Nanobody variants against Coemansia profilin

The target was profilin from Coemansia: MSEDKSWQTYVDNNLVGSTYISEAAIYGIKGGLWAKSEHYDHEDDLFEAIKKGFSDSEFILATGLRVRGEKYMTLNADDQEMKFKCGGKGIICAKTVQAIIITFHTDEVQPGNANNALGVIADYLRSVGF

The starting nanobody, numbered sequentially along its chain: QVQLVESGGGLVQAGGSLRLSCGASGTDTNFNSTGWYRQASGKQRELVASINVLGGTDYADSVKGRFTISRDNAKNTVYLQMNSLKPEDTAVYYCKAKRLREGGSEAYWGQGTQVTVSS

Predicted complex (target, then binder):
Amino acid sequence: MSEDKSWQTYVDNNLVGSTYISEAAIYGIKGGLWAKSEHYDHEDDLFEAIKKGFSDSEFILATGLRVRGEKYMTLNADDQEMKFKCGGKGIICAKTVQAIIITFHTDEVQPGNANNALGVIADYLRSVGF
Amino acid sequence: QVQLVESGGGLVQAGGSLRLSCGASGTDTNFNSTGWYRQASGKQRELVASINVLGGTDYADSVKGRFTISRDNAKNTVYLQMNSLKPEDTAVYYCKAKRLREGGSEAYWGQGTQVTVSS
Repeated sequence: MSEDKSWQTYVDNNLVGSTYISEAAIYGIKGGLWAKSEHYDHEDDLFEAIKKGFSDSEFILATGLRVRGEKYMTLNADDQEMKFKCGGKGIICAKTVQAIIITFHTDEVQPGNANNALGVIADYLRSVGF
Repeated sequence: QVQLVESGGGLVQAGGSLRLSCGASGTDTNFNSTGWYRQASGKQRELVASINVLGGTDYADSVKGRFTISRDNAKNTVYLQMNSLKPEDTAVYYCKAKRLREGGSEAYWGQGTQVTVSS
């Protein structure tokens, strides 16, 4: 039998394949990587910081993120979405019922397009209880 | 209870085309993805193509450019258009549908339909 690629297809086709997202990963809220794009190689520290940010917006608004030695400033954060910027590139995250999705975009795309690509998936997952 | 019914198989000459259909009926037919697998005599069942509810697709390398998977939500049906068929495409083709679960999915299979490509 072929391996189950249900979550991987969302990452590869619907996120990275949108062309607006350069790296992406889907995690369970309780931890555990469900799928990631080929070049997504971030330590668990990133996931834990983002998870904490969803539960404590004052923390993440004050601290931002440090990713691969670069400081990303928090643009906005609430219990379902967070956006970060480092120059023209950025990170957009969504929390659904059971998952946290982390996406990166480059300065070659408009952040609104990356946000829309993520939002389609996040809204769908929320609508079916994930 | 879910029932998957394949149709469209048959005998076709090499270079020809066939269109397979997979209809889902019964209760709770909200699948997150549907796809086609095939099993040639003496071989393992392999993925041919799949499509998720958001249009994301996955194709085996051996069929890229020749086969196209698509969905018709109004008919609750998934199609596999098979063009430029080769004798090595001969197999039983199975429809498989999946529901998401935490970190994975739960799968349901149809009964299969025979595709035979003659030289």

All structures and binding outcomes here are computer predictions, and none was measured.

The first variant was G56L, at a CDR2 glycine that only grazed the target's T9, N13 and N14. Its predicted affinity was lower than that of the starting design, which remained the current lead. The model could not place the variant reliably. A leucine may have been too bulky beside this polar stretch of helix, or the loop may have needed glycine's flexibility.

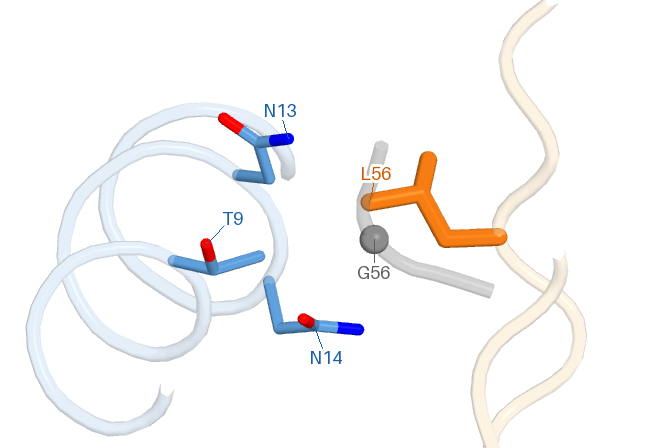
G56L beside target T9, N13 and N14, with the old side chain in gray, the new one in orange and target residues in blue. These views use one predicted model apiece and draw its polar contacts as dashes; a bond that most other predictions lack is treated as absent in the text.

In N52V+L100K, the CDR2 asparagine had rested on target Y10 and hydrogen-bonded to N14, while the CDR3 leucine had nestled against target W7, Y10 and F130. The pair was predicted to be highly detrimental to binding and was dropped. No dependable pose emerged. Valine cannot make the asparagine's hydrogen bond, and lysine brings a charge to an aromatic patch, so either could have been responsible.

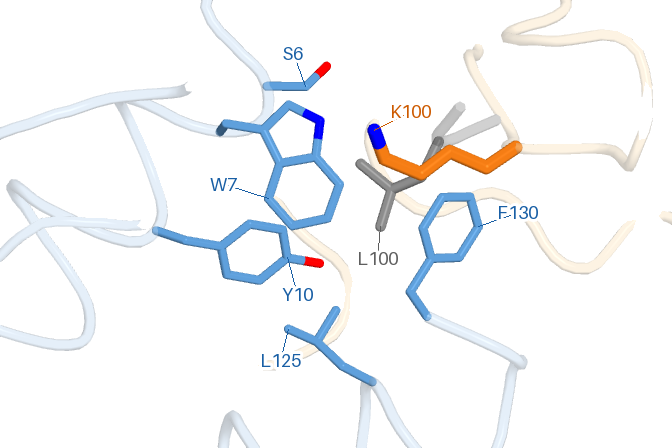
L100K overlaid on the earlier design's pose, with target S6, W7, Y10, L125 and F130.

G103L changed a CDR3 glycine that lay in faint contact with target W7 and W34. The prediction was strongly unfavorable, and the lead stood. The binding position became uncertain, suggesting that the loop had little room for a leucine beside the tryptophans.

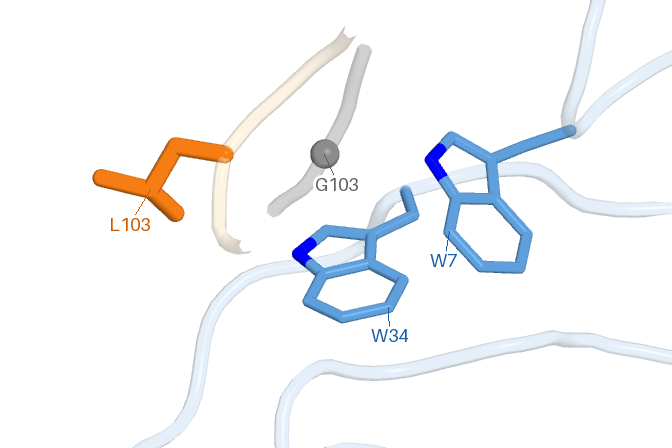
G103L with target W7 and W34.

G103A added just a methyl group to the same glycine near target W7 and W34. Weaker binding was computed, so it was not kept. The loss was smaller than with leucine, but the pose was again unreliable. Even a methyl may have crowded the site, or the turn may have required backbone angles that only glycine adopts easily.

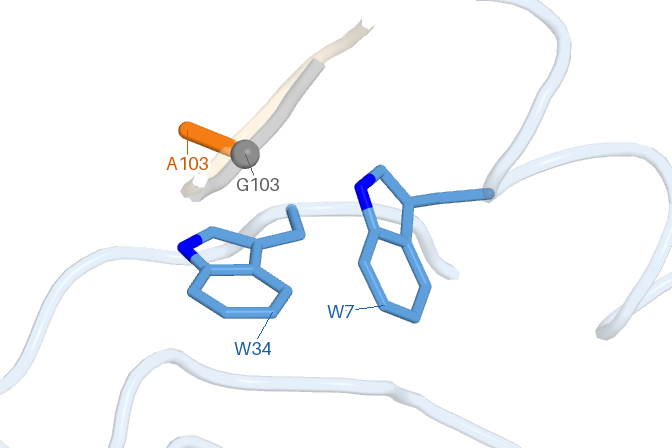
G103A with target W7 and W34.

S105Q replaced a CDR3 serine that hydrogen-bonded to target D4 and S6 through its side chain, and to D4 through its backbone. The model indicated a weaker interface, and the serine stayed. No trustworthy pose was found. Glutamine can also form hydrogen bonds, but its amide probably reached too far for partners so close to the loop.

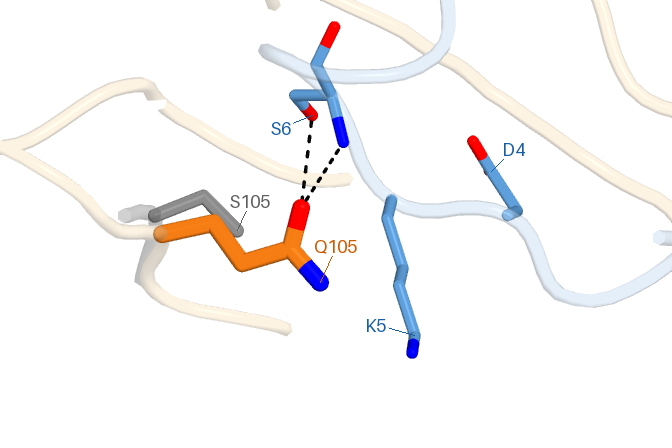
S105Q with target D4, K5 and S6.

L100P altered the leucine that sat against target W7, Y10 and F130. Predicted affinity was lower than the current lead's, and the mutation was discarded. The model did not settle on a binding mode. Proline is nonpolar but shorter, and it constrains the backbone, so it may have both underfilled the aromatic patch and bent CDR3.

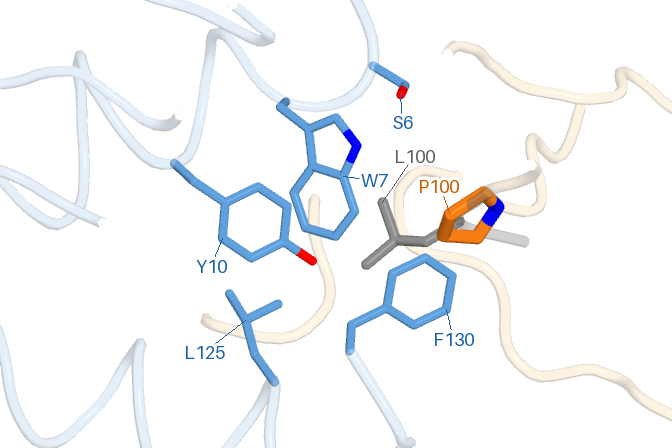
L100P with target S6, W7, Y10, L125 and F130.

G103W put the largest side chain on the glycine that skimmed target W7 and W34. It was predicted to harm binding severely and was not retained. There was no reliable pose to support any stacking between the tryptophans. As with alanine and leucine, the turn seemed to accommodate a side chain poorly.

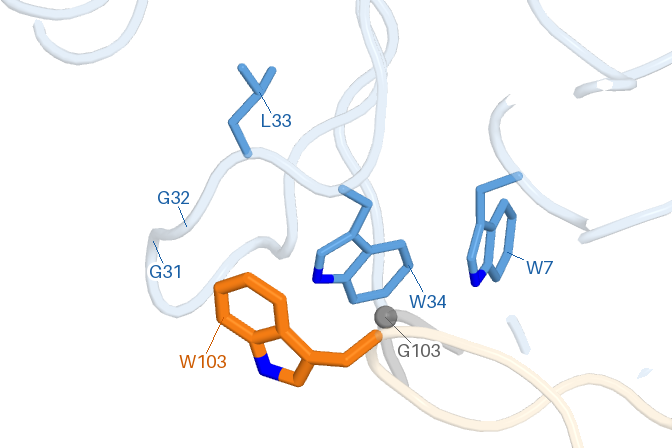
G103W with target W7, G31, G32, L33 and W34.

S105R returned to the serine that bonded to target D4 and S6. The modelled effect was very unfavorable, leaving the lead unchanged. Although arginine could in principle pair with D4, the complex could not be placed with confidence. Together with the glutamine result, this suggested that a short side chain mattered more here than a complementary charge.

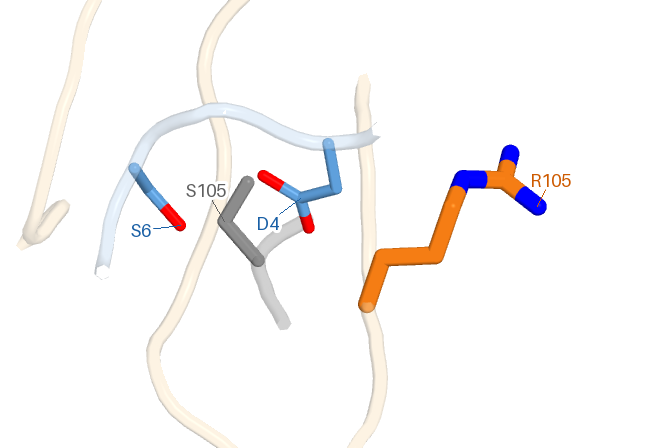
S105R with target D4 and S6.

L54K changed the CDR2 leucine that lay among target Y10, V120, I121 and Y124, with its backbone hydrogen-bonded to N14. Much weaker binding was computed, and the leucine was kept. The variant had no well-defined pose. Burying a charged amine in this largely hydrophobic pocket between helices would likely have been costly.

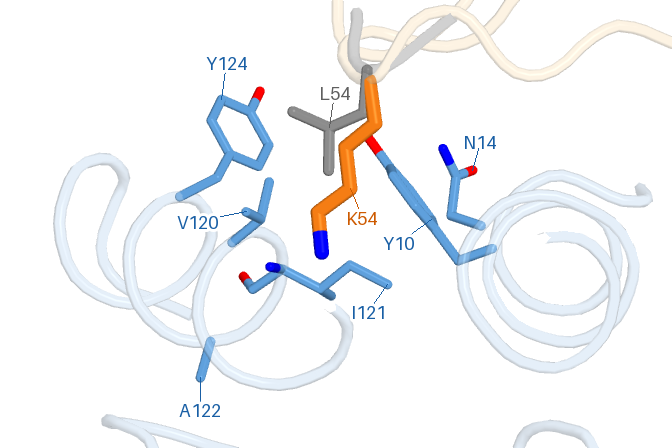
L54K overlaid on the earlier design's pose, with target Y10, N14, V120, I121, A122 and Y124.

V53S changed the neighboring valine, which leaned against target Y124. The model indicated a stronger interface, and this variant became the current lead. S53 stayed in contact with Y124 and added hydrogen bonds to both Y10 and Y124. Elsewhere, the backbone of binder N32 gained a hydrogen bond to target Y10, and binder N52 now touched and hydrogen-bonded to target T9. Tyrosines offer hydroxyls as well as rings, and a small polar residue probably made better use of them while letting the nearby loops settle.

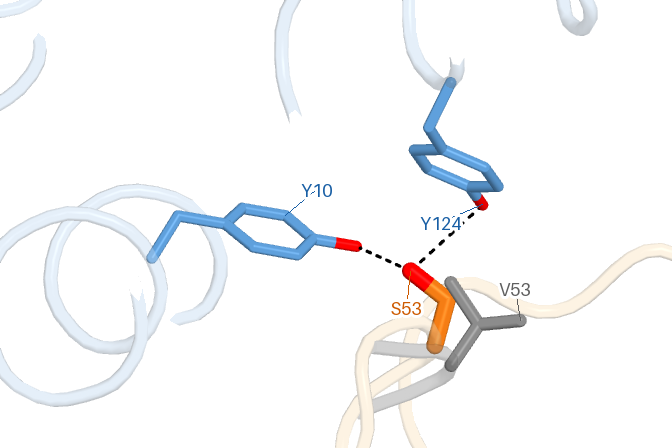
V53S with target Y10 and Y124.

L54Y was made on this lead, where the leucine contacted target Y10, N14, V120, I121 and Y124 and kept its backbone bond to N14. Predicted affinity was far lower, and the mutation was set aside. No convincing pose was obtained. The pocket may have been too tight for a rigid ring with a polar tip, despite its own aromatic lining.

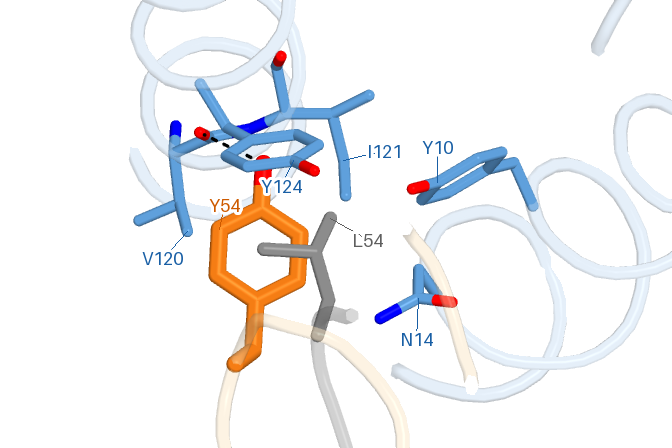
L54Y with target Y10, N14, V120, I121 and Y124.

N30R+K98E combined mutations in CDR1 and CDR3. N30 had only brushed target V128, whereas K98 had formed a salt bridge with target D4. The pair was predicted to be highly beneficial for binding, and both were carried forward. R30 made no persistent contact with the target, while E98 hydrogen-bonded to the side chain and backbone of target S6. Binder N32 gained a hydrogen bond to target Y124 and binder L100 a contact with S6, although binder N52 no longer nestled against T9 and S105 lost its bond to S6.

A carboxylate suits the start of a helix, where backbone NH groups are often unpaired, and this may have outweighed the lost salt bridge. The contacts pointed toward E98, but neither mutation was tested alone, so the gain could not be assigned to one of them.

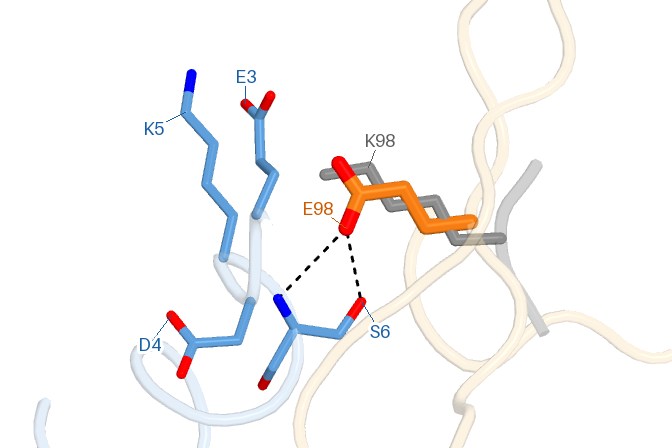
K98E with target E3, D4, K5 and S6.

L54D+G56D introduced two acids into CDR2. L54 had filled the pocket formed by target Y10, N14, V120, I121 and Y124, and G56 had lain just within reach of N13 and N14. The prediction was strongly unfavorable, and neither was kept. The pose was uncertain. A charge in the hydrophobic pocket was a plausible cause, as with L54K, but replacing G56 had also been costly before.

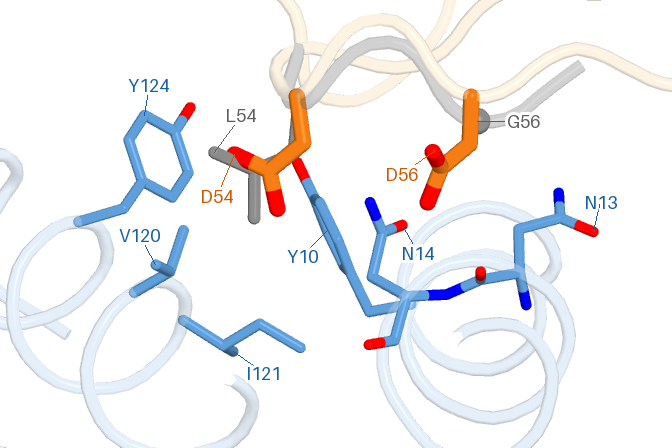
L54D+G56D overlaid on the earlier design's pose, with target Y10, N13, N14, V120, I121 and Y124.

S53V+R101L restored the original valine and changed a CDR3 arginine. S53 had touched target Y124 and hydrogen-bonded to it and to Y10, while R101 had bonded to target W7 through its backbone. Much weaker binding was computed, so the current lead held. L101 preserved the backbone bond, but V53 kept only the nonpolar contact with Y124. Binder N32 exchanged its bond to Y124 and its backbone bond to Y10 for side-chain interactions with Y10, and binder N52 lost its bond to T9. Given the earlier V53S result, losing the hydroxyl probably contributed, though the share due to R101L was unknown.

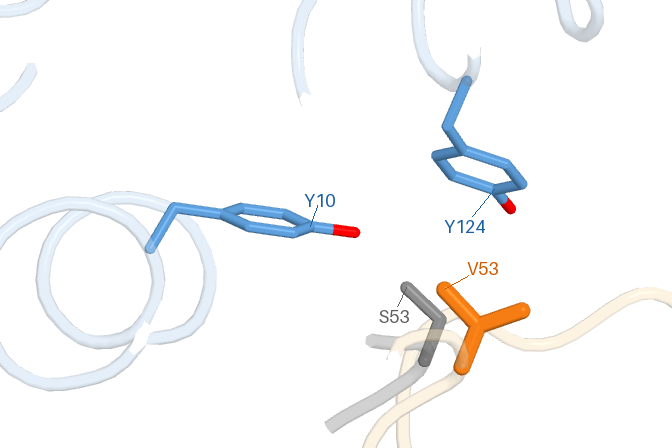
S53V with target Y10 and Y124.

S33Y enlarged a CDR1 serine that had made only marginal contact with target S6. The model indicated a stronger interface, and the variant became the current lead. Y33 lay against target K5, S6 and T9. Binder K96 gained a hydrogen bond to the backbone of target E3, while E98 gained one to the backbone of K5 and came against D4. The ring probably filled open space along the helix, enough to offset the loss of the N32 backbone bond to target Y10, the L54 contact with V120 and a bond from binder D58 to N13.

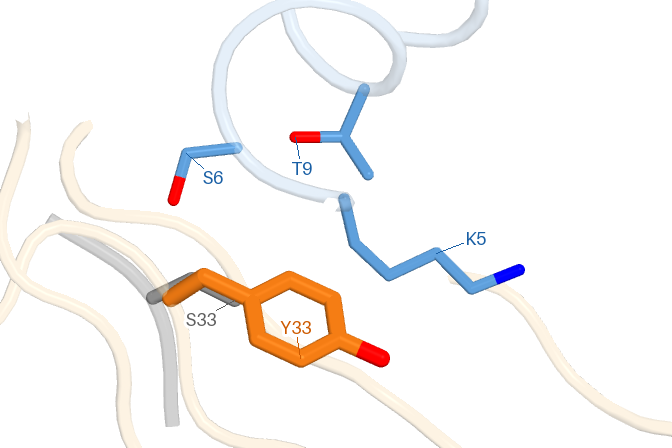
S33Y with target K5, S6 and T9.

G103L was then tried on this lead, where the glycine still only skirted target W7 and W34. Predicted affinity was far lower, and the glycine stayed. This time the leucine could be seen resting on W34, and binder N32 gained a hydrogen bond to target Y10. However, binder K96 lost its bond to E3, and E98 its contact with D4. The leucine may have reached W34 only by displacing the rest of CDR3.

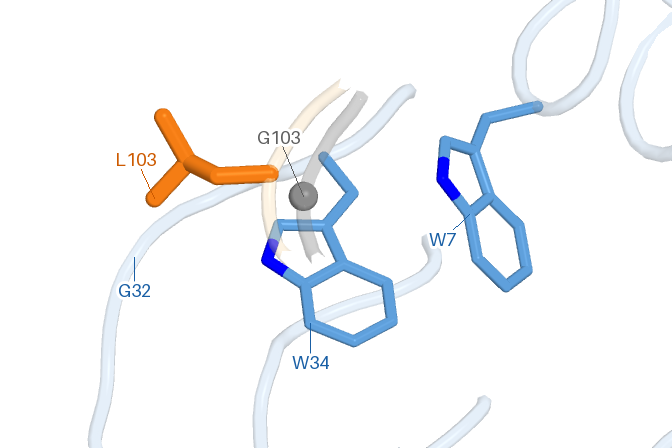
G103L with target W7, G32 and W34.

The best design overall was N30R+S33Y+V53S+K98E, which had a confidently modelled interface and was predicted to bind far better than the starting nanobody: QVQLVESGGGLVQAGGSLRLSCGASGTDTRFNYTGWYRQASGKQRELVASINSLGGTDYADSVKGRFTISRDNAKNTVYLQMNSLKPEDTAVYYCKAERLREGGSEAYWGQGTQVTVSS

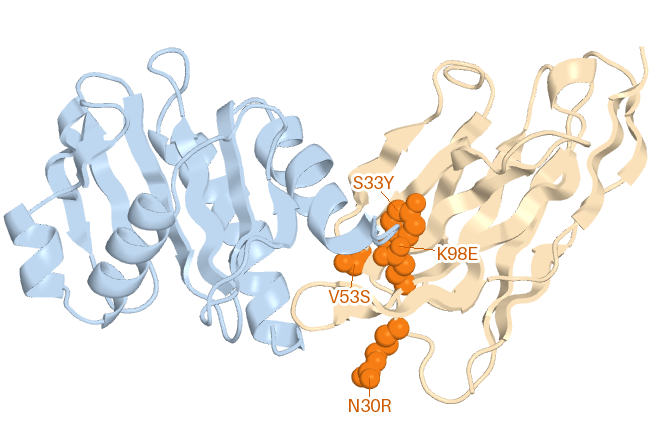
The final complex, with the target in pale blue, the binder in pale orange and side chains that differ from the start as orange spheres.

For this target, the predictions favored two leucine anchors: binder L54 among target Y10, I121 and Y124, and binder L100 against W7, Y10 and F130. Around them they favored small polar residues, with binder S53 bonding to target Y10 and Y124, N32 to Y124, N52 to T9 and N14, and S105 to D4. The start of the target's first helix suited an aromatic ring at binder position 33. It also accepted a glutamate at 98, bonded to K5 and S6 despite the like charge of D4 nearby, although that mutation was only assessed alongside N30R. The tip of CDR3 held target W7 through the backbones of R101 and G104, with E102 lying against W34.

The predictions argued against charge at either leucine anchor, tyrosine at 54, proline at 100 and long side chains at 105. They also favored keeping G56 and especially G103, where every replacement tried weakened modelled binding even though the glycine itself hardly touched the target.